Recognition of a Devosia DUF6894 domain-containing protein by a helical minibinder

A lone arginine stands among glutamates and aspartates at one end of the binding site on the target, a DUF6894 domain-containing protein from Devosia. Beside this charged region, strands and a helix present a patch of nonpolar side chains.

Target sequence: MPKFTFETQRSDEETEPDFVTGEFDTVEHARREANQAFHEMAMDVRPSAELSTVRVTVKDDQGRIVARRVARFEAEDINP

Starting binder, 78 residues: QVEDFVIALIKSLIPKSTNPSKRRALKILLLQFRFAVHGIEEEAEEEELDEEELEEALEELAEEYEEEIAEIVEEYPQ

Computed backbone of the complex, before any changes:
Amino acid sequence: MPKFTFETQRSDEETEPDFVTGEFDTVEHARREANQAFHEMAMDVRPSAELSTVRVTVKDDQGRIVARRVARFEAEDINP
Amino acid sequence: QVEDFVIALIKSLIPKSTNPSKRRALKILLLQFRFAVHGIEEEAEEEELDEEELEEALEELAEEYEEEIAEIVEEYPQ
Repeated sequence: MPKFTFETQRSDEETEPDFVTGEFDTVEHARREANQAFHEMAMDVRPSAELSTVRVTVKDDQGRIVARRVARFEAEDINP
Repeated sequence: QVEDFVIALIKSLIPKSTNPSKRRALKILLLQFRFAVHGIEEEAEEEELDEEELEEALEELAEEYEEEIAEIVEEYPQ
């Protein structure tokens, strides 16, 4: 079964990405899992003055990127 | 569905944890568990396991991951 590598990173907590591998019968299945992982990570972000970026990148067993999800979060207080 | 319970447990712990290393470990464990469940379900289909055999395999996996969760919680009480 094809193997995919999921590279995940939340920039405000981590200086290096994390890697998790999984086997899925189709690229479409791996992309759905990327969406799920991305949403779960994004839901956990509390926006602040520092820019936070959540990124999930999926590579196939040949190293080709087949999915990428990115969100940027920030917050600004007006009249501090 | 014992696997749904484990997923829900991990997802409930992440926002309650204030230690970034704990949250990171829990997020990685969640992905690893989801992928392991998928692997067992695919193996069960290929080997034509009956429902009882599949349930037993998922229960064994869930017990393993509940121990991993407990280890993370013990290491990072916050």

All structures and outcomes here are computed, so each verdict reflects a predicted interface and not a measured affinity.

The binder meets the target mainly through its second helix. Its Arg23, Arg24 and Lys27 face the acidic residues around target Arg10, its Leu31 and Phe35 lie on the nonpolar patch, and its His38 and Glu42 reach the far end of the site. Each candidate is compared with its parent, the best design at that point.

1. R23K reduces predicted binding. In the parent, binder Arg23 forms salt bridges with target Glu13 and Asp44 and a hydrogen bond to the Asp44 backbone, despite the like charge of Arg10 nearby. The lysine variant cannot be placed reliably. Since lysine keeps the charge, the reach and multiple hydrogen-bond donors of arginine probably matter too.

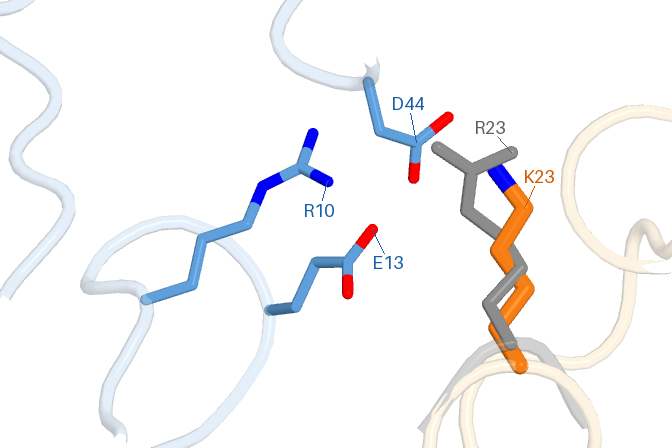
R23K beside target Arg10, Glu13 and Asp44, with the old side chain gray, the new one orange and target residues blue. Only one of the repeated predictions is pictured each time, with dashes for its possible hydrogen bonds; a bond that most other predictions lack is treated as absent in the text.

2. With R34Y+E42Y, predicted binding is greatly reduced. Binder Arg34 ordinarily rests against target Gln36 and pairs with Glu40, while binder Glu42 touches target Met1. Tyrosine cannot replace that salt bridge, but the modelled complex is uncertain and neither mutation can be blamed individually.

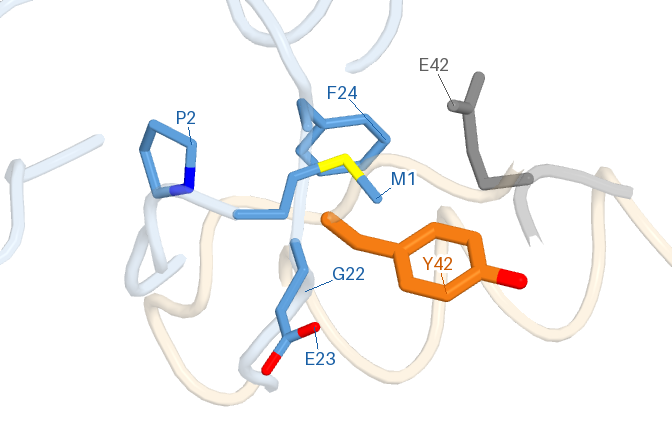
E42Y, overlaid on the parent's pose, with target Met1, Gly22, Glu23 and Phe24.

3. R23M+H38K sharply reduces predicted binding. Methionine removes the charge behind the salt bridges of binder Arg23. Lysine replaces a histidine that lies against target Phe24 and His29 and hydrogen-bonds to the Glu23 backbone. Either loss could contribute, and no dependable structure emerges to distinguish them.

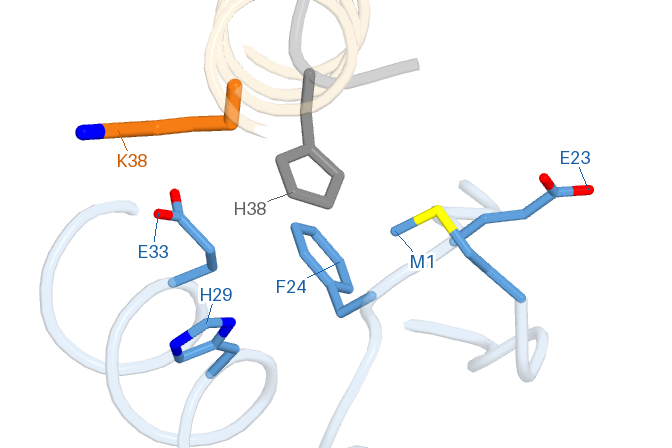
H38K with target Glu23, Phe24, His29 and Glu33.

4. E42Q leaves predicted binding essentially unchanged. Glutamine keeps the contact with target Met1 and removes a negative charge close to target Asp25. That repulsion apparently costs little here, perhaps because water screens it at the edge of the site. The starting design remains the parent.

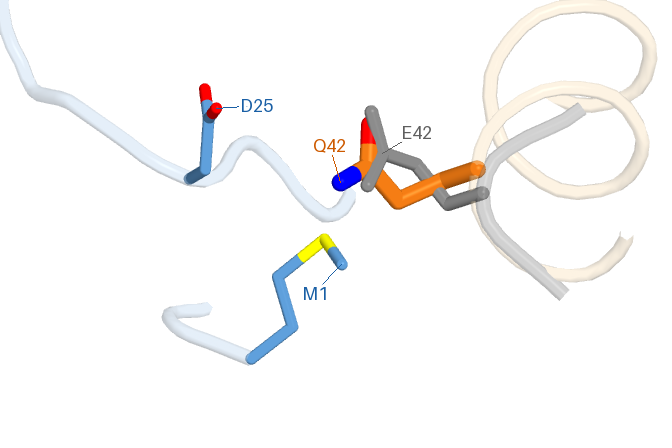
E42Q with target Met1 and Asp25.

5. Predicted binding is greatly reduced by F35Y. Binder Phe35 sits among target Phe6, Val20, Thr21, Gly22, Phe24 and Glu33, where the strands meet the helix. Tyrosine adds only a hydroxyl, yet the binder no longer has a well-defined position. The site may lack either room for that group or a partner for it.

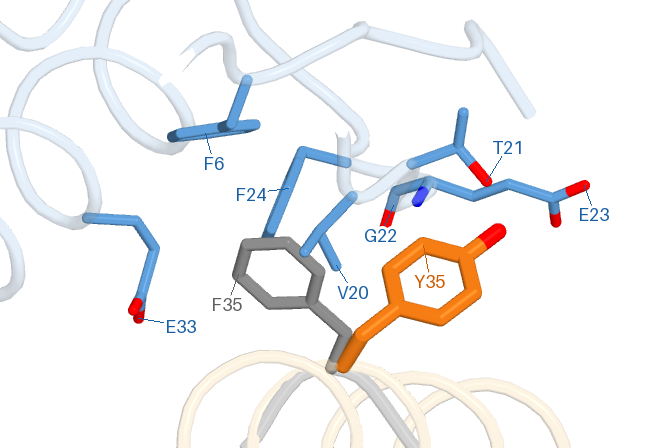
F35Y, overlaid on the parent's pose, with target Phe6, Val20, Gly22, Phe24 and Glu33.

6. L31K brings a large reduction in predicted binding. Binder Leu31 spans target Val20, on a strand, and Ala37, on the helix. The lysine's contacts cannot be established, but the likely penalty is that of drawing a charged group out of water and onto a nonpolar surface.

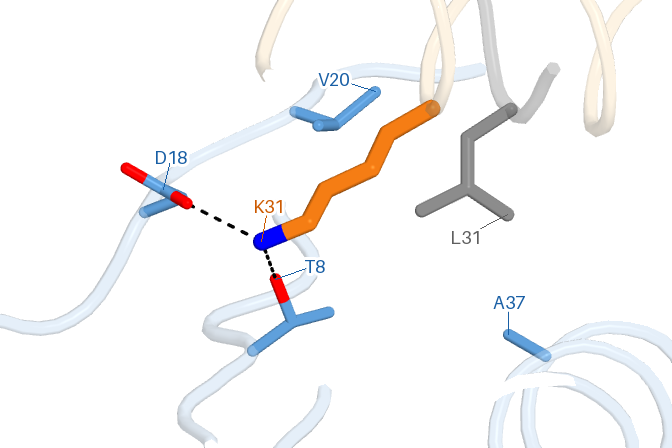
L31K with target Thr8, Asp18, Val20 and Ala37.

7. For R23N, predicted binding is reduced. Asparagine only grazes target Glu13, and the salt bridges to Glu13 and Asp44 disappear along with the backbone hydrogen bond. A short, neutral side chain escapes repulsion from target Arg10, but the relief seems to be worth less than the interactions surrendered.

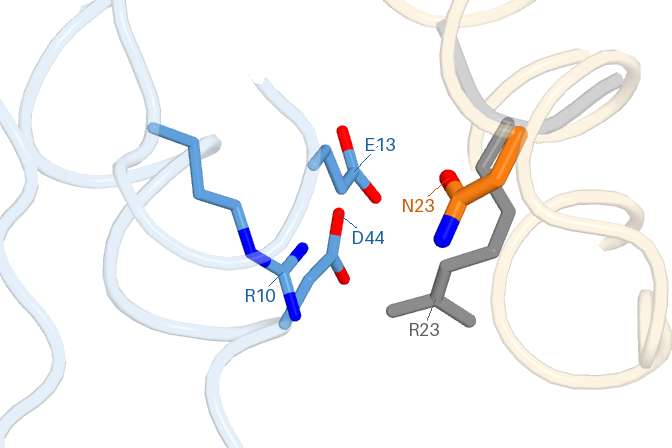
R23N with target Arg10, Glu13 and Asp44.

8. F35L greatly improves predicted binding, and this candidate becomes the parent. Leucine retains contact with target Phe6, Thr21, Gly22, Phe24 and Glu33, though not Val20. Elsewhere, binder Ile14 now meets target Met43, and binder Lys27 lies against target Met41 and hydrogen-bonds to its backbone. In exchange, Lys27 gives up its salt bridge to target Glu13 and its packing against Asp44, and binder Arg24 its packing against target Asp18. A plausible reading is that a smaller, more flexible hydrophobe still fills the site while letting the whole binder settle more favorably.

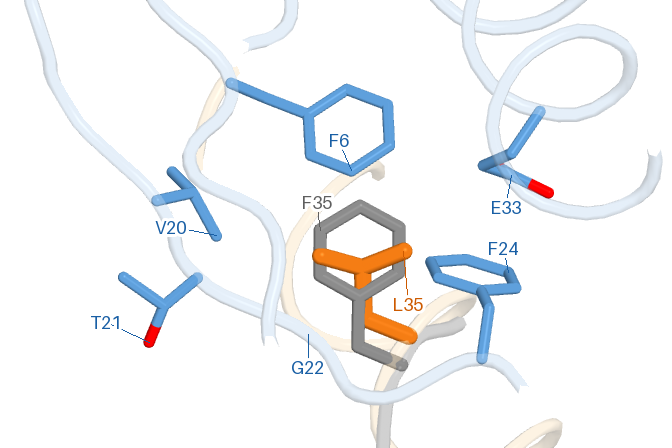
F35L with target Phe6, Val20, Thr21, Gly22, Phe24 and Glu33.

9. With L31D, predicted binding is sharply reduced. In the new parent, binder Leu31 contacts target Phe6 and Met41 as well as Val20 and Ala37. The aspartate variant yields no trustworthy complex. Because both charges fare badly at this position, the need appears to be for a nonpolar side chain.

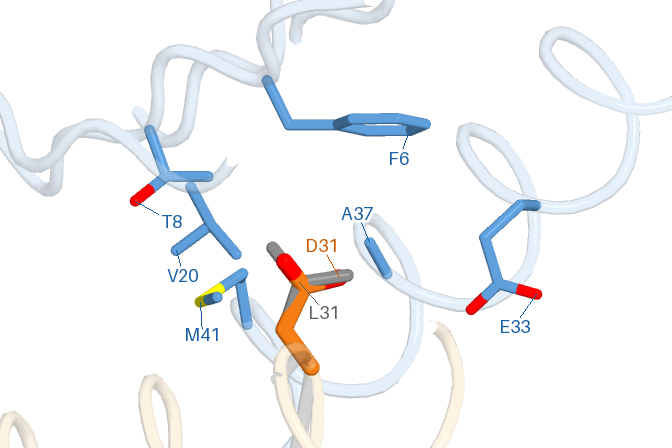
L31D, overlaid on the parent's pose, with target Phe6, Val20, Ala37 and Met41.

10. K11F+I28E greatly reduces predicted binding. Lys11, on the binder's first helix, forms a salt bridge with target Glu40 that phenylalanine cannot make. Binder Ile28 touches target Asp18 and Val20, so glutamate there would approach a like charge. Both explanations are reasonable, but the mutations come together and the resulting geometry is unresolved.

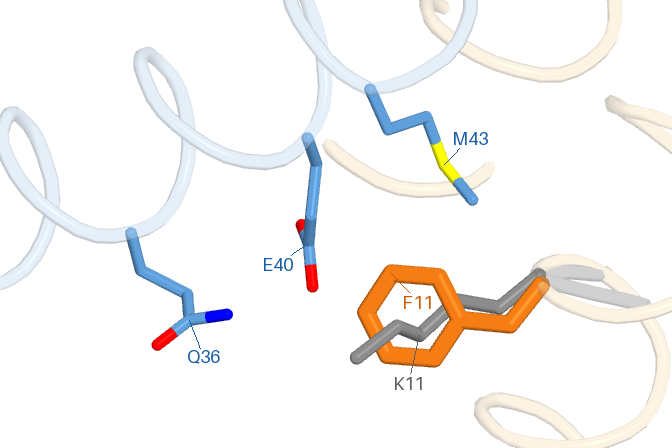
K11F, overlaid on the parent's pose, with target Gln36, Glu40 and Met43.

11. A large reduction in predicted binding follows L31V+H38R. Valine is shorter than leucine and may not reach as far into the nonpolar patch. Arginine puts a long, charged chain where the binder's histidine ring rests on target Phe24. The model gives no secure placement, and the two effects cannot be separated.

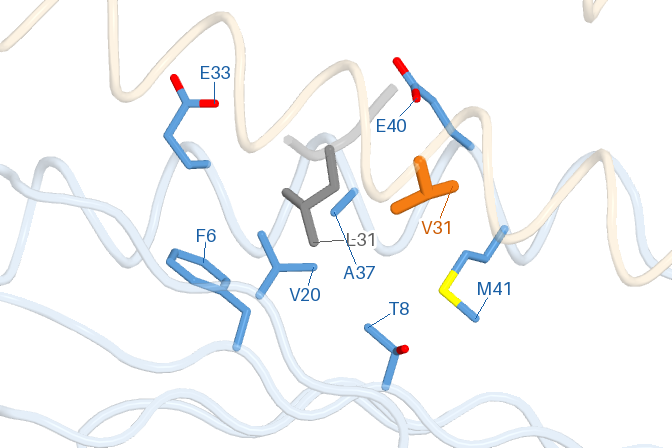
L31V with target Phe6, Val20, Ala37 and Met41.

12. Predicted binding is much reduced with L31I+E42F. Isoleucine matches leucine in size but branches nearer the backbone, which may spoil its fit. Phenylalanine replaces binder Glu42, which in this parent touches target Met1 and Asp25 and hydrogen-bonds to the latter's backbone. The new contacts are uncertain, and either mutation could be responsible.

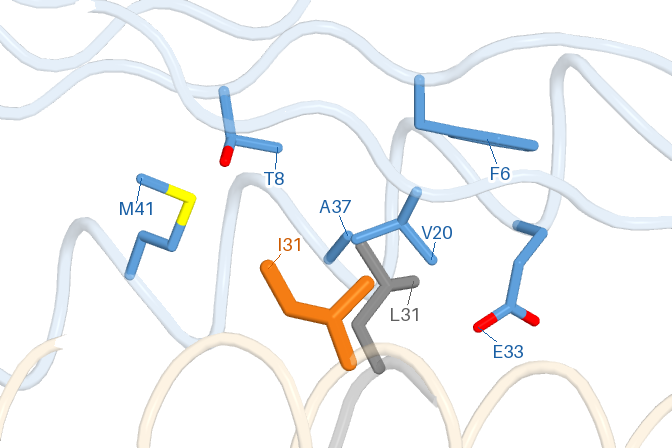
L31I with target Phe6, Val20, Ala37 and Met41.

13. I14E+R23H strongly reduces predicted binding. Binder Ile14 lies against target Met43 and Asp44, and binder Arg23 pairs with that same aspartate and with Glu13. The candidate has no reliable bound structure. Adding a carboxylate while exchanging arginine for a mostly neutral histidine probably worsens the charge match around target Asp44.

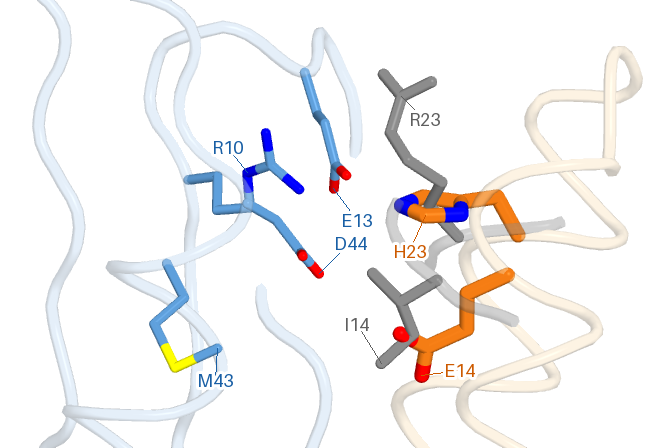
I14E+R23H with target Arg10, Glu13, Met43 and Asp44.

14. For K27R+L35V, predicted binding is greatly reduced. Binder Arg27 keeps the salt bridge to target Asp44 and adds others to Glu13 and Glu14, but loses the hydrogen bond to the Met41 backbone. Binder Val35 reaches only target Gly22 and Phe24. The binder's Ile14, Ile28 and Leu31 also part from target Met43, Val20 and Met41, respectively. Neither mutation is isolated, but the extra ion pairs seem unable to compensate for looser packing.

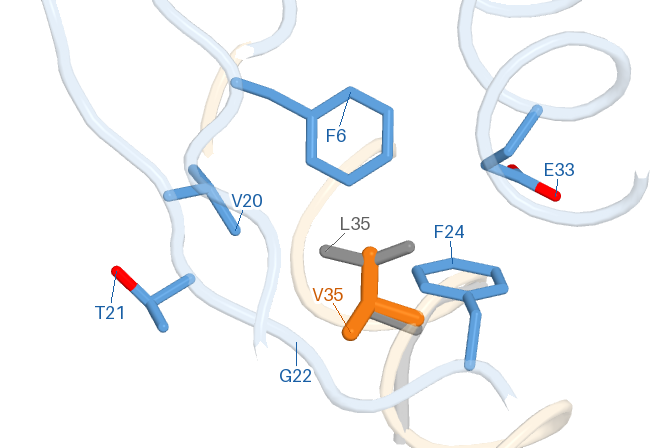
L35V with target Phe6, Val20, Thr21, Gly22, Phe24 and Glu33.

15. L31M+R34P leaves predicted binding severely reduced. Methionine preserves the nonpolar character of binder Leu31 but changes its shape. Proline removes an arginine that lies along target Glu33, Gln36 and Glu40, forming a salt bridge with the last, and it tends to disrupt helices. Such disruption is only a suspicion, given paired mutations and no credible model of the complex.

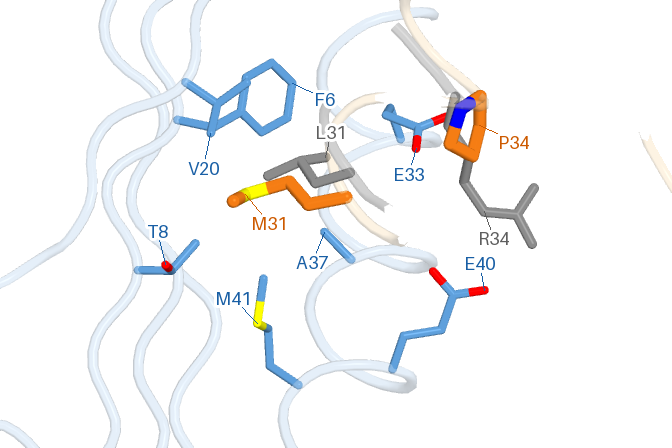
L31M+R34P, overlaid on the parent's pose, with target Phe6, Val20, Glu33, Ala37, Glu40 and Met41.

16. R24E greatly reduces predicted binding. Binder Arg24 forms salt bridges with target Glu14 and Asp18 and a hydrogen bond to the Glu16 backbone. Glutamate trades these for a salt bridge with target Arg10, while binder Arg23 loses target Glu13 and binder Ile28 loses target Val20. Satisfying the lone arginine appears to be a poor bargain when its neighbors are acidic.

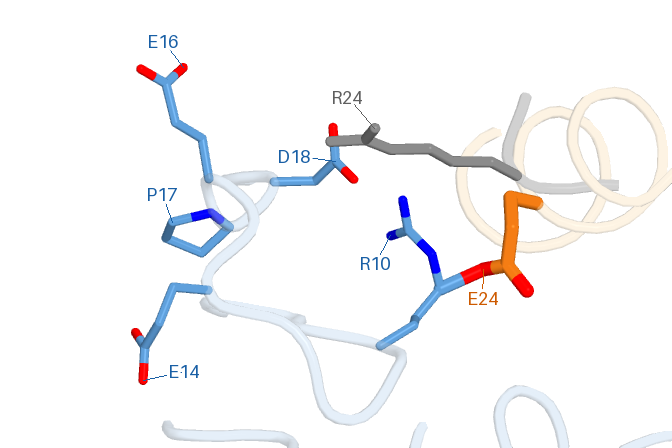
R24E with target Arg10, Glu14, Glu16, Pro17 and Asp18.

17. Predicted binding is improved by I28K+E42Q, and both mutations are kept. Binder Lys28 lies against target Asp18 and Val20, as isoleucine does. Binder Gln42 keeps target Met1 but gives up both the contacts and the repulsion at Asp25. Binder Arg24 regains its packing against target Asp18, while binder Leu31 loses target Met41. Both mutations make the binder more positive, which may suit this acidic surface, although no new salt bridge appears. E42Q alone makes little difference in candidate 4, but on a different parent, so the gain cannot be assigned to I28K with certainty.

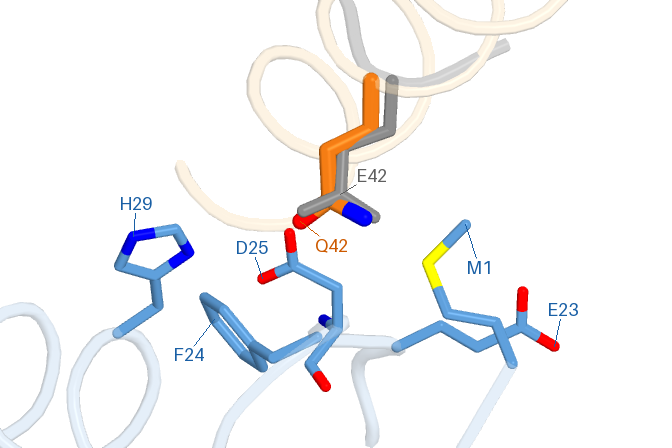
E42Q with target Met1, Glu23, Phe24, Asp25 and His29.

The best design overall is candidate 17, which carries I28K+F35L+E42Q. Its predicted binding is greatly improved over the start, and its interface is modelled with confidence.

Final binder sequence: QVEDFVIALIKSLIPKSTNPSKRRALKKLLLQFRLAVHGIEQEAEEEELDEEELEEALEELAEEYEEEIAEIVEEYPQ

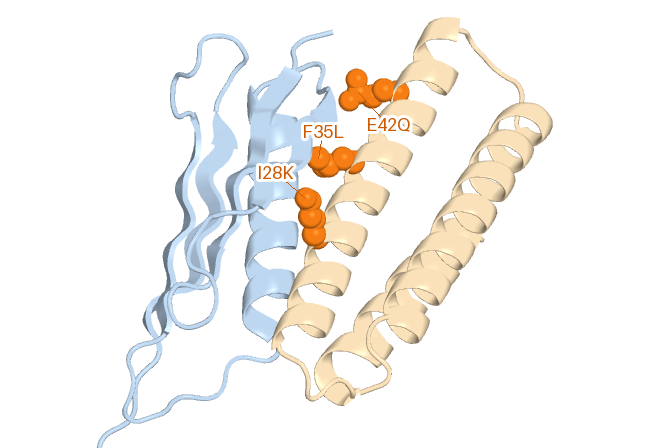
The final complex, with the target pale blue, the binder pale orange and the side chains of I28K+F35L+E42Q as orange spheres.

The predictions favor a helix with a closely fitted nonpolar center, carried by binder Leu31 against target Phe6, Val20 and Ala37, and binder Leu35 against target Phe6, Gly22, Phe24 and their neighbors. At position 35, leucine is preferred to phenylalanine, and tyrosine is strongly disfavored. Position 31 tolerates neither lysine nor aspartate. Valine at either position, and isoleucine or methionine at 31, also fare poorly, though each is seen only alongside another mutation.

Around this center, the predictions favor positive charge. Binder positions 23 and 24 do best with arginine, the first reaching target Glu13 and Asp44 and the second Glu14 and Asp18. Binder Lys11 and Arg34 pair with target Glu40, binder Lys27 and Ile14 hold the target's Met41 to Asp44 stretch, and binder His38 covers target Phe24, although support for keeping these comes only from paired mutations. Lysine at 28 and glutamine at 42 are favored together. The changes to avoid, on these predictions, are polar groups in the nonpolar center, shorter substitutes for binder Arg23, and acidic side chains facing the acidic surroundings of target Arg10.